Study questions: a nanobody against a GNAT-domain protein

The target is an acetyltransferase (GNAT) domain-containing protein from Proteiniborus ethanoligenes; the chain shown may be one domain of it. Enzymes of this family typically move an acetyl group from acetyl-CoA onto another molecule.

Target sequence: MLIARKAKDAKDNNEMLNILKQNYIDCNIENSSLSYIIEEDNNIIGGCNFYFIKDNAVINFLVIDKNKTGEKIGDGLLRAVLNYCLINGIKNAYFLGNNQYFIKKGFREEREFNKDVFEKTDKKSDTVLVCNIEKFLSKKCCP

The binder is a nanobody, a single antibody domain that reaches its target mainly through three loops, CDR1, CDR2 and CDR3. Residues are numbered sequentially along each chain.

Starting design: QVQLQESGGGLVQPGGSLRLSCAASGTIGSIPQIGWYRQAPGKERELVASIVRNGDTDYAESVEGRFTISRDNVKNTLYLQMNSLKPEDTAMYYCRDIPYGSWGQGTQVTVSS

Here is the predicted structure of the unmutated complex.
């Protein structure tokens, strides 16, 4: 049984860090950030870390355990995160970097950088991907 | 741009309680994530408690069970109820639009034996 939920304690964060290491991703989880995890039968198999800037979210990473790969697991996690963003008044989700998963899911390259997002982040990137959350979630899940 | 002003700090004995207030100049309910940081002398600022717009809360492990964050959207005020205070809770406390809001002057909490 797959369950996506907000990360709530150090155990959740430590398991997410283990998955990052498995994928050779060198990221820290800031205490001020928010995370969702996805569990299979009480085992954490993925996570997504993000934070808010005004009515925007910035996704730091979305990772799935390499031994549990499948687009449906990542899609379910992303959809849960974007729904959480929407209920918190967030209109757009950003990823700072060139990432084919997000592009494939309908994130598009932003031509005119959002000053609120760009000026407030420490991370610099030549590519900024953006998704309108309400439009993303209005699509029917799974044809 | 919402401006935030901290108040309610003071001197208390161990085991005592304080309630900190953070008055907002605008609509506090429009801030997606807001919370309290603290900074003890010689240490970095650390997030103590946060609340997101939908009401979800998060707490640092060192204060969980003792501190309660709450938000009053009518009064445009964020609160931190601090119970069972310990000398280790001594710090300057700041409220902040998380993660990149401006820092205010803070309010001093001193817990002395």
């Amino acid at each position: 049984m797959l369950i996506a939920r907000k990360a709530k304690d150090a155990k959740d964060n430590n398991e997410m860090l283990n998955i990052l290491k498995q994928n050779y991703i060198d990221c820290n989880i800031e205490n001020s950030s928010l995370s969702y995890i996805i569990e299979e039968d009480n085992n954490i198999i993925g996570g997504c870390n993000f934070y808010f800037i005004k009515d925007n979210a910035v996704i730091n990473f979305l990772v799935i355990d390499k031994n549990k790969t499948g687009e449906k697991i990542g899609d379910g996690l992303l959809r849960a995160v974007l729904n959480y963003c929407l209920i918190n008044g967030i209109k757009n989700a950003y990823f700072l970097g060139n990432n084919q998963y997000f592009i494939k899911k309908g994130f598009r390259e932003e031509r005119e950088f959002n000053k609120d997002v760009f000026e407030k982040t420490d991370k610099k990137s030549d590519t900024v991907l953006v998704c309108n959350i309400e439009k993303f979630l209005s699509k029917k899940c799974c044809p | 741009q919402v401006q935030l002003q901290e108040s309610g700090g003071g001197l208390v004995q161990p085991g005592g309680s304080l309630r900190l207030s953070c008055a907002a100049s605008g609509t506090i309910g429009s801030i997606p994530q807001i919370g309290w940081y603290r900074q003890a002398p010689g240490k970095e600022r650390e997030l103590v408690a946060s609340i997101v717009r939908n009401g979800d809360t998060d707490y640092a492990e060192s204060v969980e069970g003792r501190f309660t964050i709450s938000r009053d959207n009518v009064k445009n005020t964020l609160y931190l109820q601090m119970n069972s205070l310990k000398p280790e809770d001594t710090a300057m406390y700041y409220c902040r639009d998380i993660p990149y809001g401006s820092w205010g002057q803070g309010t001093q909490v001193t817990v002395s034996s």

In the starting model, CDR2 carries the polar contacts. The binder's D58 forms a salt bridge with the target's K6, D56 hydrogen-bonds to Y84, and the backbones of R53 and N54 hydrogen-bond to N88 on a target helix. CDR1 places P32 against F52 and I90, and Q33 against L34. CDR3 lays Y100 over Y51, I53 and K120, while the framework residue L47 rests on N31 and S32. Both the structures and the effects on binding here are computed, and no experiment has tested them.

Each round changes the working design, which is the best design so far. A substitution is carried forward only if the predictions rank it higher.

1. Q: True or false: relative to the working design, V52I/D56E would favor binding to the target. Both residues sit in CDR2, where V52 packs on the target's L34 and N88, and D56 packs on K6 and hydrogen-bonds to Y84.
A: False; the pair is predicted to disfavor binding, and by a wide margin. The working design stays as it is. The model gives no reliable placement for either new side chain, so the contacts offer no explanation. Each substitution adds just one carbon, and this round cannot say which of them does the harm.

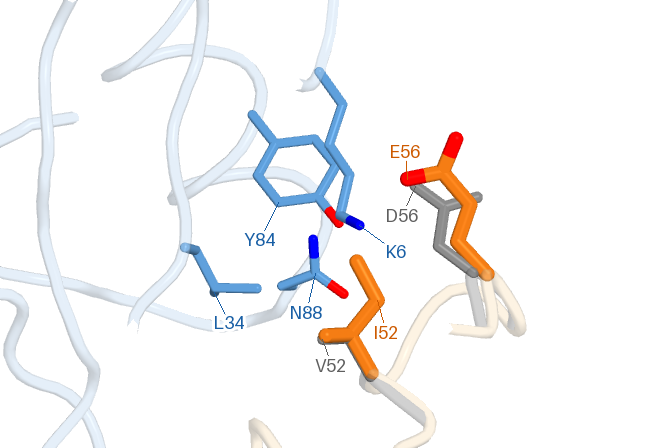
Close-up of V52I/D56E laid onto the earlier design's pose, with old side chains gray, new ones orange and the target's K6, L34, Y84 and N88 blue. Dashes in these pictures mark polar contacts in a single prediction; the text goes by what most predictions agree on, which may be fewer bonds.

2. Q: How does P32M change affinity for the target? P32, in CDR1, packs on the target's F52 and I90.
A: It probably lowers it, with a large predicted drop, so P32 is kept. M32 has no dependable position in the model. Methionine is as greasy as this patch would seem to want, so hydrophobic character alone does not appear to be enough here.

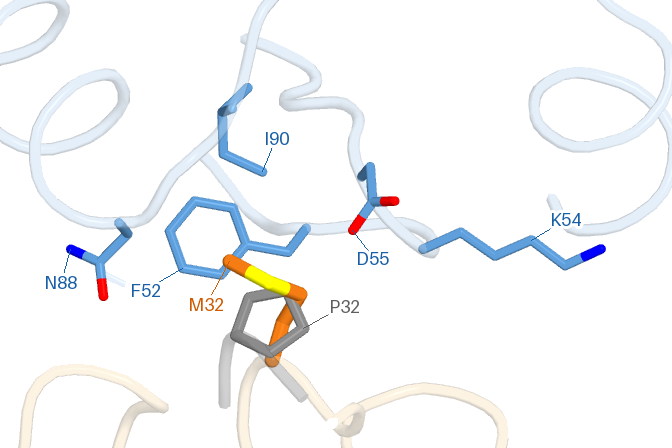
Close-up of P32M, with the target's F52, K54, D55, N88 and I90.

3. Q: Does P32W make this binder a weaker binder of the target? The proline being replaced still sits against the target's F52 and I90.
A: Yes, much weaker by prediction, and the working design is unchanged. The model cannot place W32 with any certainty. Tryptophan could in principle stack on F52, but it is far bulkier than proline, and a lack of room is a plausible reason.

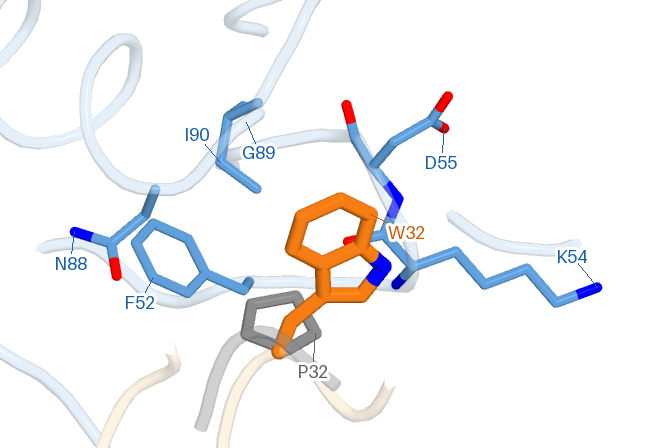
Close-up of P32W, with the target's F52, K54, D55, N88, G89 and I90.

4. Q: Does Y100W make this binder stickier to the target? Y100, in CDR3, packs on the target's Y51, I53 and K120.
A: No, it is predicted to be less sticky, a plain loss rather than a large one. Y100 remains. W100 keeps all three of the old contacts and adds T121, while P32 gains K54 and D56 no longer packs on K6. The larger aromatic ring covers more of the target without a predicted benefit, and the contacts do not clearly show why.

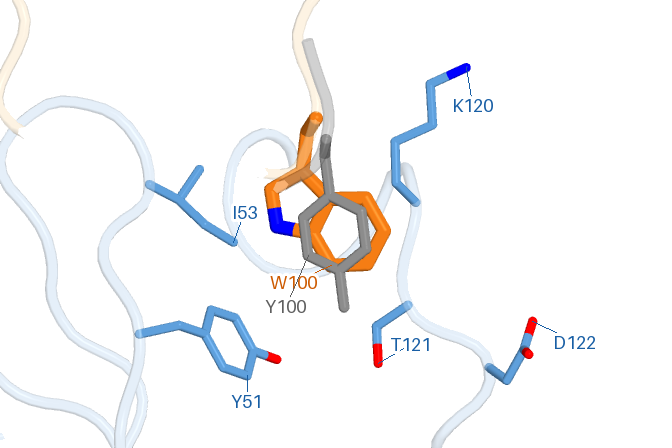
Close-up of Y100W, with the target's Y51, I53, K120, T121 and D122.

5. Q: Good or bad for binding: V52I, made alone? V52 packs on the target's L34 and N88.
A: Bad, and severely so by prediction; V52 is retained. This substitution is enough to cause a large loss without any change at D56. I52 has no trustworthy pose, so the contacts cannot say why one extra carbon on a similar greasy side chain costs so much.

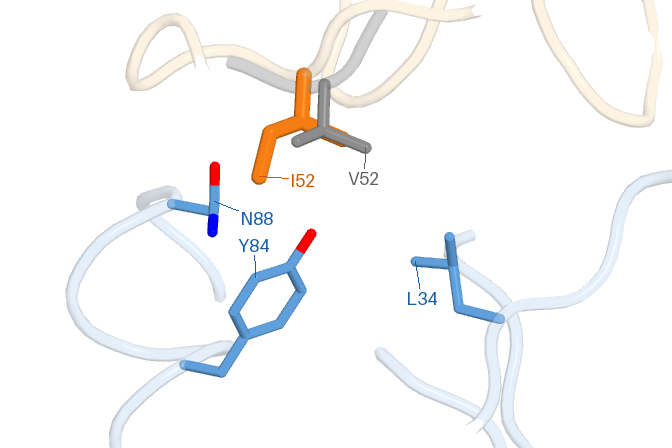
Close-up of V52I, with the target's L34, Y84 and N88.

6. Q: What verdict would you give D56E, made alone, for binding the target? D56 packs on the target's K6 and hydrogen-bonds to Y84.
A: Unfavourable; predicted binding goes down sharply, and D56 stays. On paper E56 looks well placed: it keeps both old contacts and adds a salt bridge with K6. R53 also gains a salt bridge with D55 and a side-chain hydrogen bond to the backbone of G89, and P32 gains K54. The contacts therefore do not explain the loss. Since the charge is unchanged, the extra length of glutamate is the natural suspect, but only that.

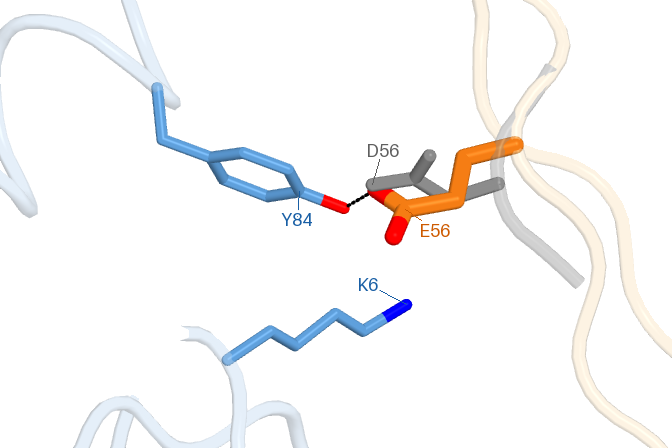
Close-up of D56E, with the target's K6 and Y84.

7. Q: True or false: relative to the working design, P32N would favor binding to the target. P32 lies against the target's F52 and I90.
A: False; it is predicted to disfavor binding strongly, and the proline is kept. N32 cannot be placed reliably. A polar amide is a poor match for two greasy residues, which may contribute, although the loss with methionine shows that polarity cannot be the whole story at this position.

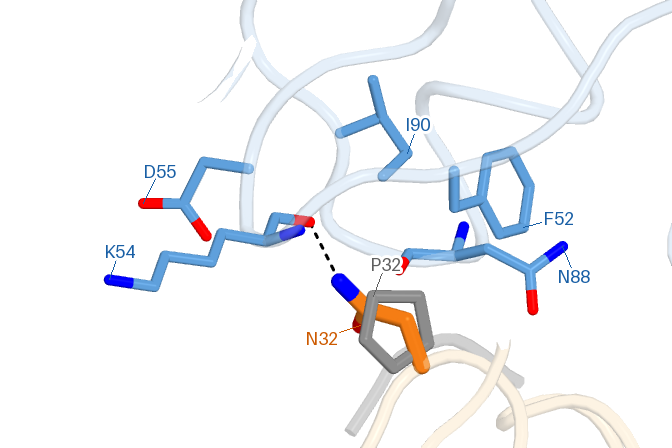
Close-up of P32N, with the target's F52, K54, D55, N88 and I90.

8. Q: How does V52F change affinity for the target? V52 touches the target's L34 and N88.
A: It probably lowers it, a plain loss but a smaller one than with isoleucine. V52 stays. The new phenylalanine packs on the target's K6, L34, F52 and Y84 but gives up N88. Around it, Y37 gains a hydrogen bond to S32 and R53 gains packing on G89, while Q33 loses L34, L47 loses S32 and D56 loses its packing on K6. The bulky ring may disturb its neighbours, though size alone cannot explain why the smaller isoleucine fares worse.

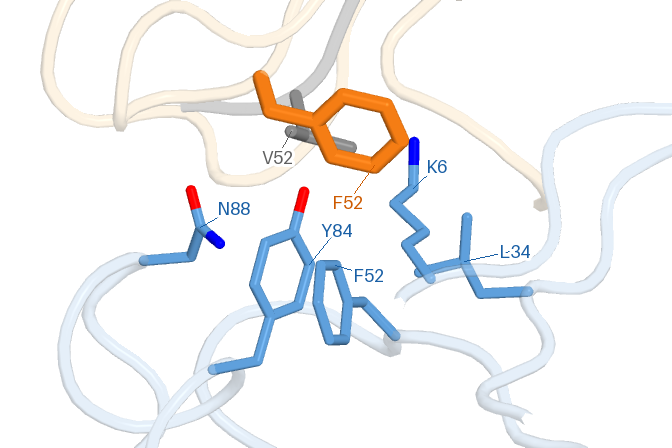
Close-up of V52F, with the target's K6, L34, F52, Y84 and N88.

9. Q: Does P32Y/Q33V make this binder a weaker binder of the target? These are CDR1 neighbours: P32 packs on the target's F52 and I90, and Q33 on L34.
A: Yes, far weaker by prediction, so neither substitution is carried forward. The model settles on no clear pose for Y32 or V33, and the contacts offer no reason. Because the two changes arrive together, the loss cannot be assigned to either one.

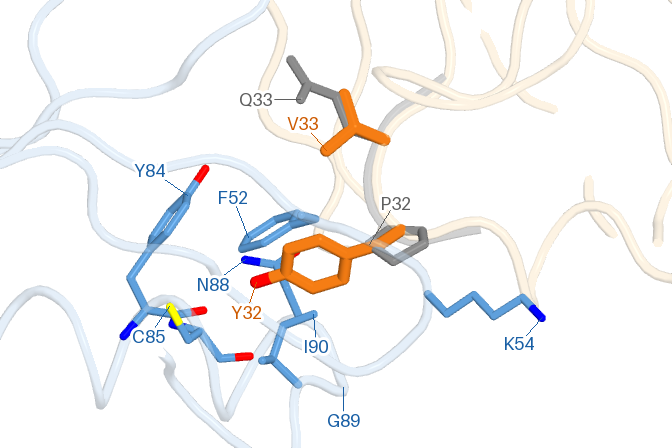
Close-up of P32Y/Q33V laid onto the earlier design's pose, with the target's F52, K54, Y84, C85, N88, G89 and I90.

10. Q: Does I98A make this binder stickier to the target? I98, in CDR3, packs on the target's S32.
A: No, it is predicted to be about equally sticky, and the working design keeps I98. A98 makes only faint contact with S32 and F52, and the backbone hydrogen bond from R53 to N88 disappears. The large greasy side chain at 98 was probably contributing little, as its one partner is a small polar serine.

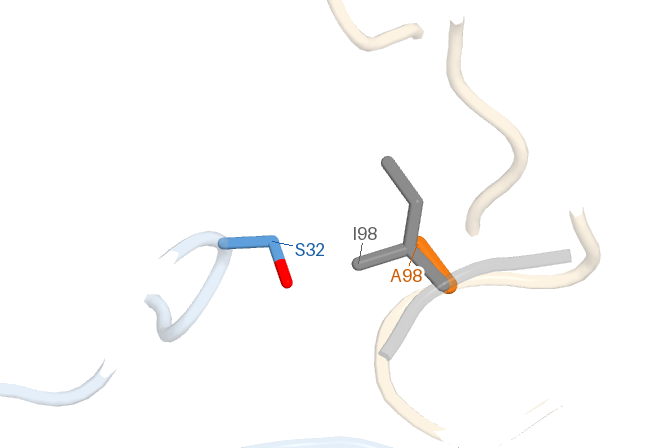
Close-up of I98A, with the target's S32.

11. Q: Good or bad for binding: Y100E? Y100 packs on the target's Y51, I53 and K120.
A: Good, by prediction, and a plain gain. E100 joins the working design. It touches only K120, giving up Y51 and I53, and Q33 loses its contact with L34. Fewer contacts with a better rank suggests that quality matters more than coverage here: a negative side chain beside a positive lysine is a likely reason.

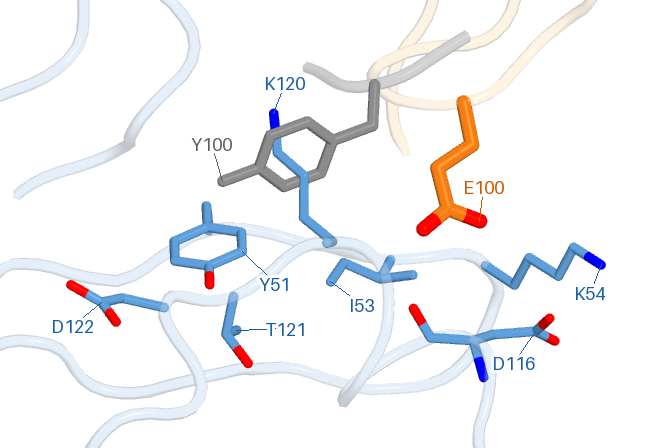
Close-up of Y100E, with the target's Y51, I53, K54, D116, K120, T121 and D122.

12. Q: What verdict would you give N54S for binding the target? N54, in CDR2, packs on the target's N88 and hydrogen-bonds to it through its own backbone.
A: Favourable; predicted binding goes up plainly, and S54 is carried forward alongside E100. The backbone hydrogen bond survives, the serine side chain adds its own hydrogen bond to N88, and it also packs on I87. Nearby, D56 trades its packing on K6 for a salt bridge with it. A small polar side chain that can bond to N88 probably suits this spot.

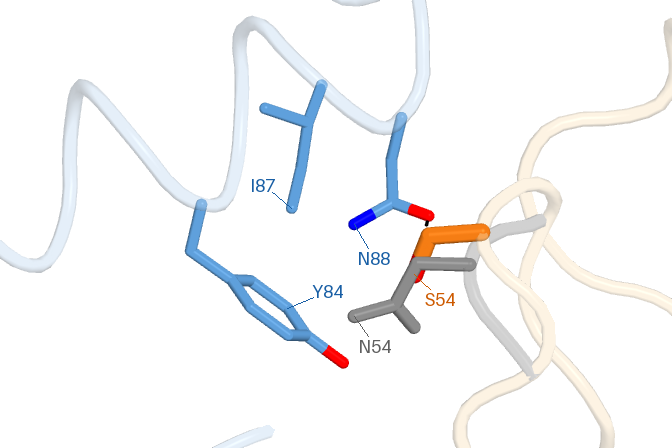
Close-up of N54S, with the target's Y84, I87 and N88.

13. Q: True or false: relative to the working design, S54R would favor binding to the target. S54 packs on the target's I87 and hydrogen-bonds to N88 through both its backbone and its side chain.
A: False; it is predicted to disfavor binding by a wide margin, and S54 stays. R54 packs on I87 and N88 and keeps the backbone hydrogen bond, but the side-chain one is gone. Q33 also loses its hydrogen bond to the backbone of S32, and D56 its packing on Y84. Arginine is long and positively charged, and neither residue it touches carries a negative charge to pair with it, which may be the problem.

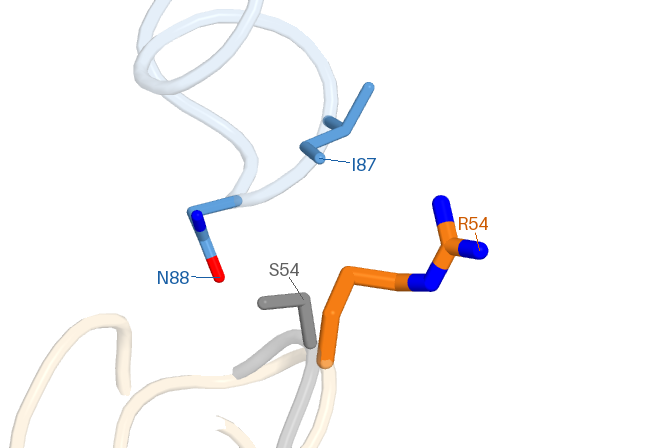
Close-up of S54R, with the target's I87 and N88.

14. Q: How does D58A change affinity for the target? D58, in CDR2, forms a salt bridge with the target's K6.
A: It probably lowers it, and by a lot, so D58 is kept. A58 makes only slight contact with K6, and D56 shifts from packing on Y84 to packing on K6. The likeliest reason is the lost charge pair, since alanine has nothing to offer a lysine in its place.

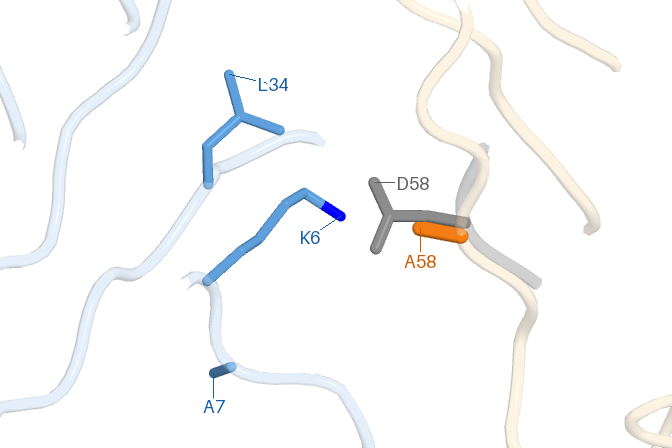
Close-up of D58A, with the target's K6, A7 and L34.

15. Q: Does D56S/D58Y make this binder a weaker binder of the target? D56 forms a salt bridge with the target's K6 and both packs on and hydrogen-bonds to Y84; D58 forms a second salt bridge with K6.
A: Yes, much weaker by prediction, and both aspartates remain. Neither new side chain has a pose worth reading. The pair removes both negative charges facing K6, which probably hurts, but this round cannot divide the loss between them.

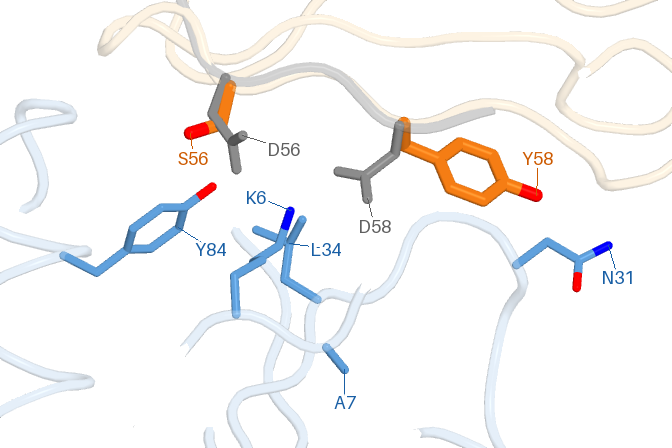
Close-up of D56S/D58Y laid onto the earlier design's pose, with the target's K6, A7, N31, L34 and Y84.

16. Q: Does D58Y, made alone, make this binder stickier to the target? D58 is salt-bridged to the target's K6.
A: No, it is predicted to be far less sticky, and D58 stays. Y58 packs on K6 and L34 and hydrogen-bonds to Y84, while D56 loses its packing on Y84. As with alanine, the salt bridge from position 58 is gone, and the new contacts apparently do not make up for it.

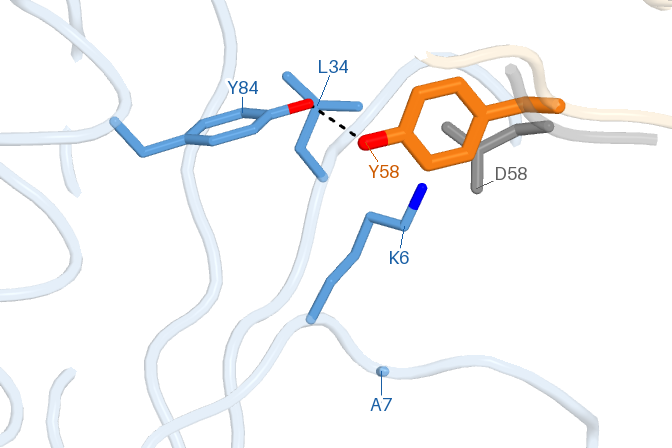
Close-up of D58Y, with the target's K6, A7, L34 and Y84.

17. Q: Good or bad for binding: P32I/E100R? P32 packs on the target's F52 and I90, and E100 packs on K120.
A: Good, by prediction, a plain gain, and both substitutions enter the working design. I32 keeps F52 and I90 and adds D55. R100 leaves K120, packs on K54 and forms a salt bridge with D55. P99 gains packing on F52 and a backbone-to-backbone hydrogen bond with K54, and Q33 also gains F52. The new pairing of opposite charges is a likely contributor, but neither substitution is tried alone, so the credit stays shared.

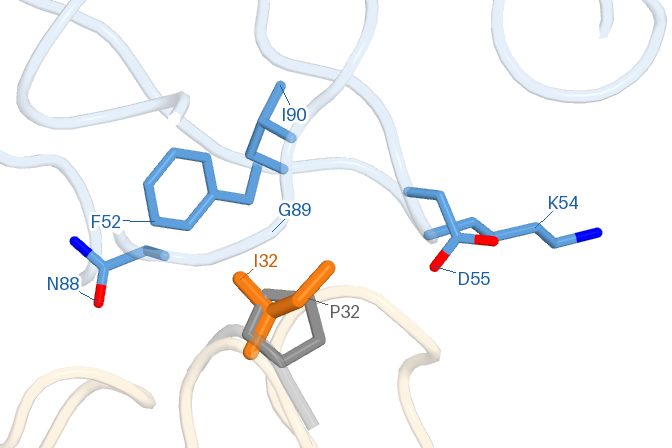
Close-up of P32I, with the target's F52, K54, D55, N88, G89 and I90.

The best design overall is the one from this last round. It carries P32I, N54S and Y100R relative to the start, and is predicted to bind far better than the starting design.

Final design: QVQLQESGGGLVQPGGSLRLSCAASGTIGSIIQIGWYRQAPGKERELVASIVRSGDTDYAESVEGRFTISRDNVKNTLYLQMNSLKPEDTAMYYCRDIPRGSWGQGTQVTVSS

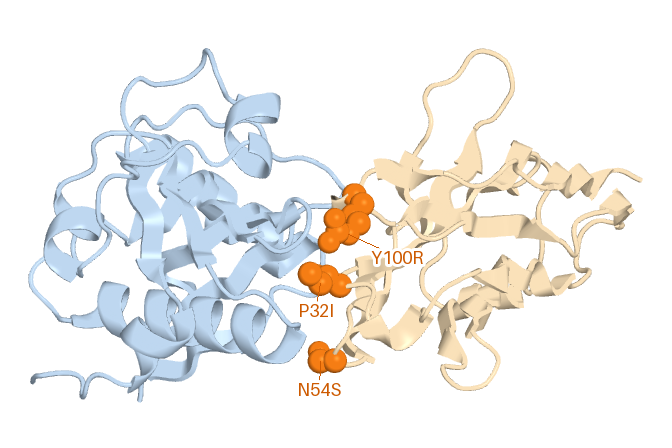
The whole final complex, with the target pale blue, the binder pale orange and the side chains that differ from the start shown as orange spheres.

What does this target want from a binder? The predictions favor negative charge in CDR2 facing K6. Aspartate at 58 looks essential, since alanine and tyrosine both cost a great deal. Aspartate at 56 is also best kept: even glutamate is much worse, and serine is tried only alongside D58Y. In the final model D56 reaches both K6 and K8.

Near N88, the predictions favor a small polar residue at 54. Serine beats asparagine, and arginine loses badly. Position 52 is best left as valine, because isoleucine and phenylalanine both lose, for reasons the contacts do not settle.

At position 100, charge seems to serve better than aromatic bulk. Tryptophan is worse than tyrosine, glutamate is better, and arginine, which reaches D55, is better still, though only in company with I32. Position 32 faces the greasy F52 and I90 but is selective. Methionine, tryptophan and asparagine each fail alone, and tyrosine fails alongside Q33V. Isoleucine is the one replacement that ranks well, and only together with E100R. Position 98 tolerates trimming to alanine, with no predicted gain.

The main things to avoid are losing the acids that face K6, putting a long positive side chain at 54, and judging a substitution by how much of the target it touches. Several changes here add contacts and are still predicted to bind worse.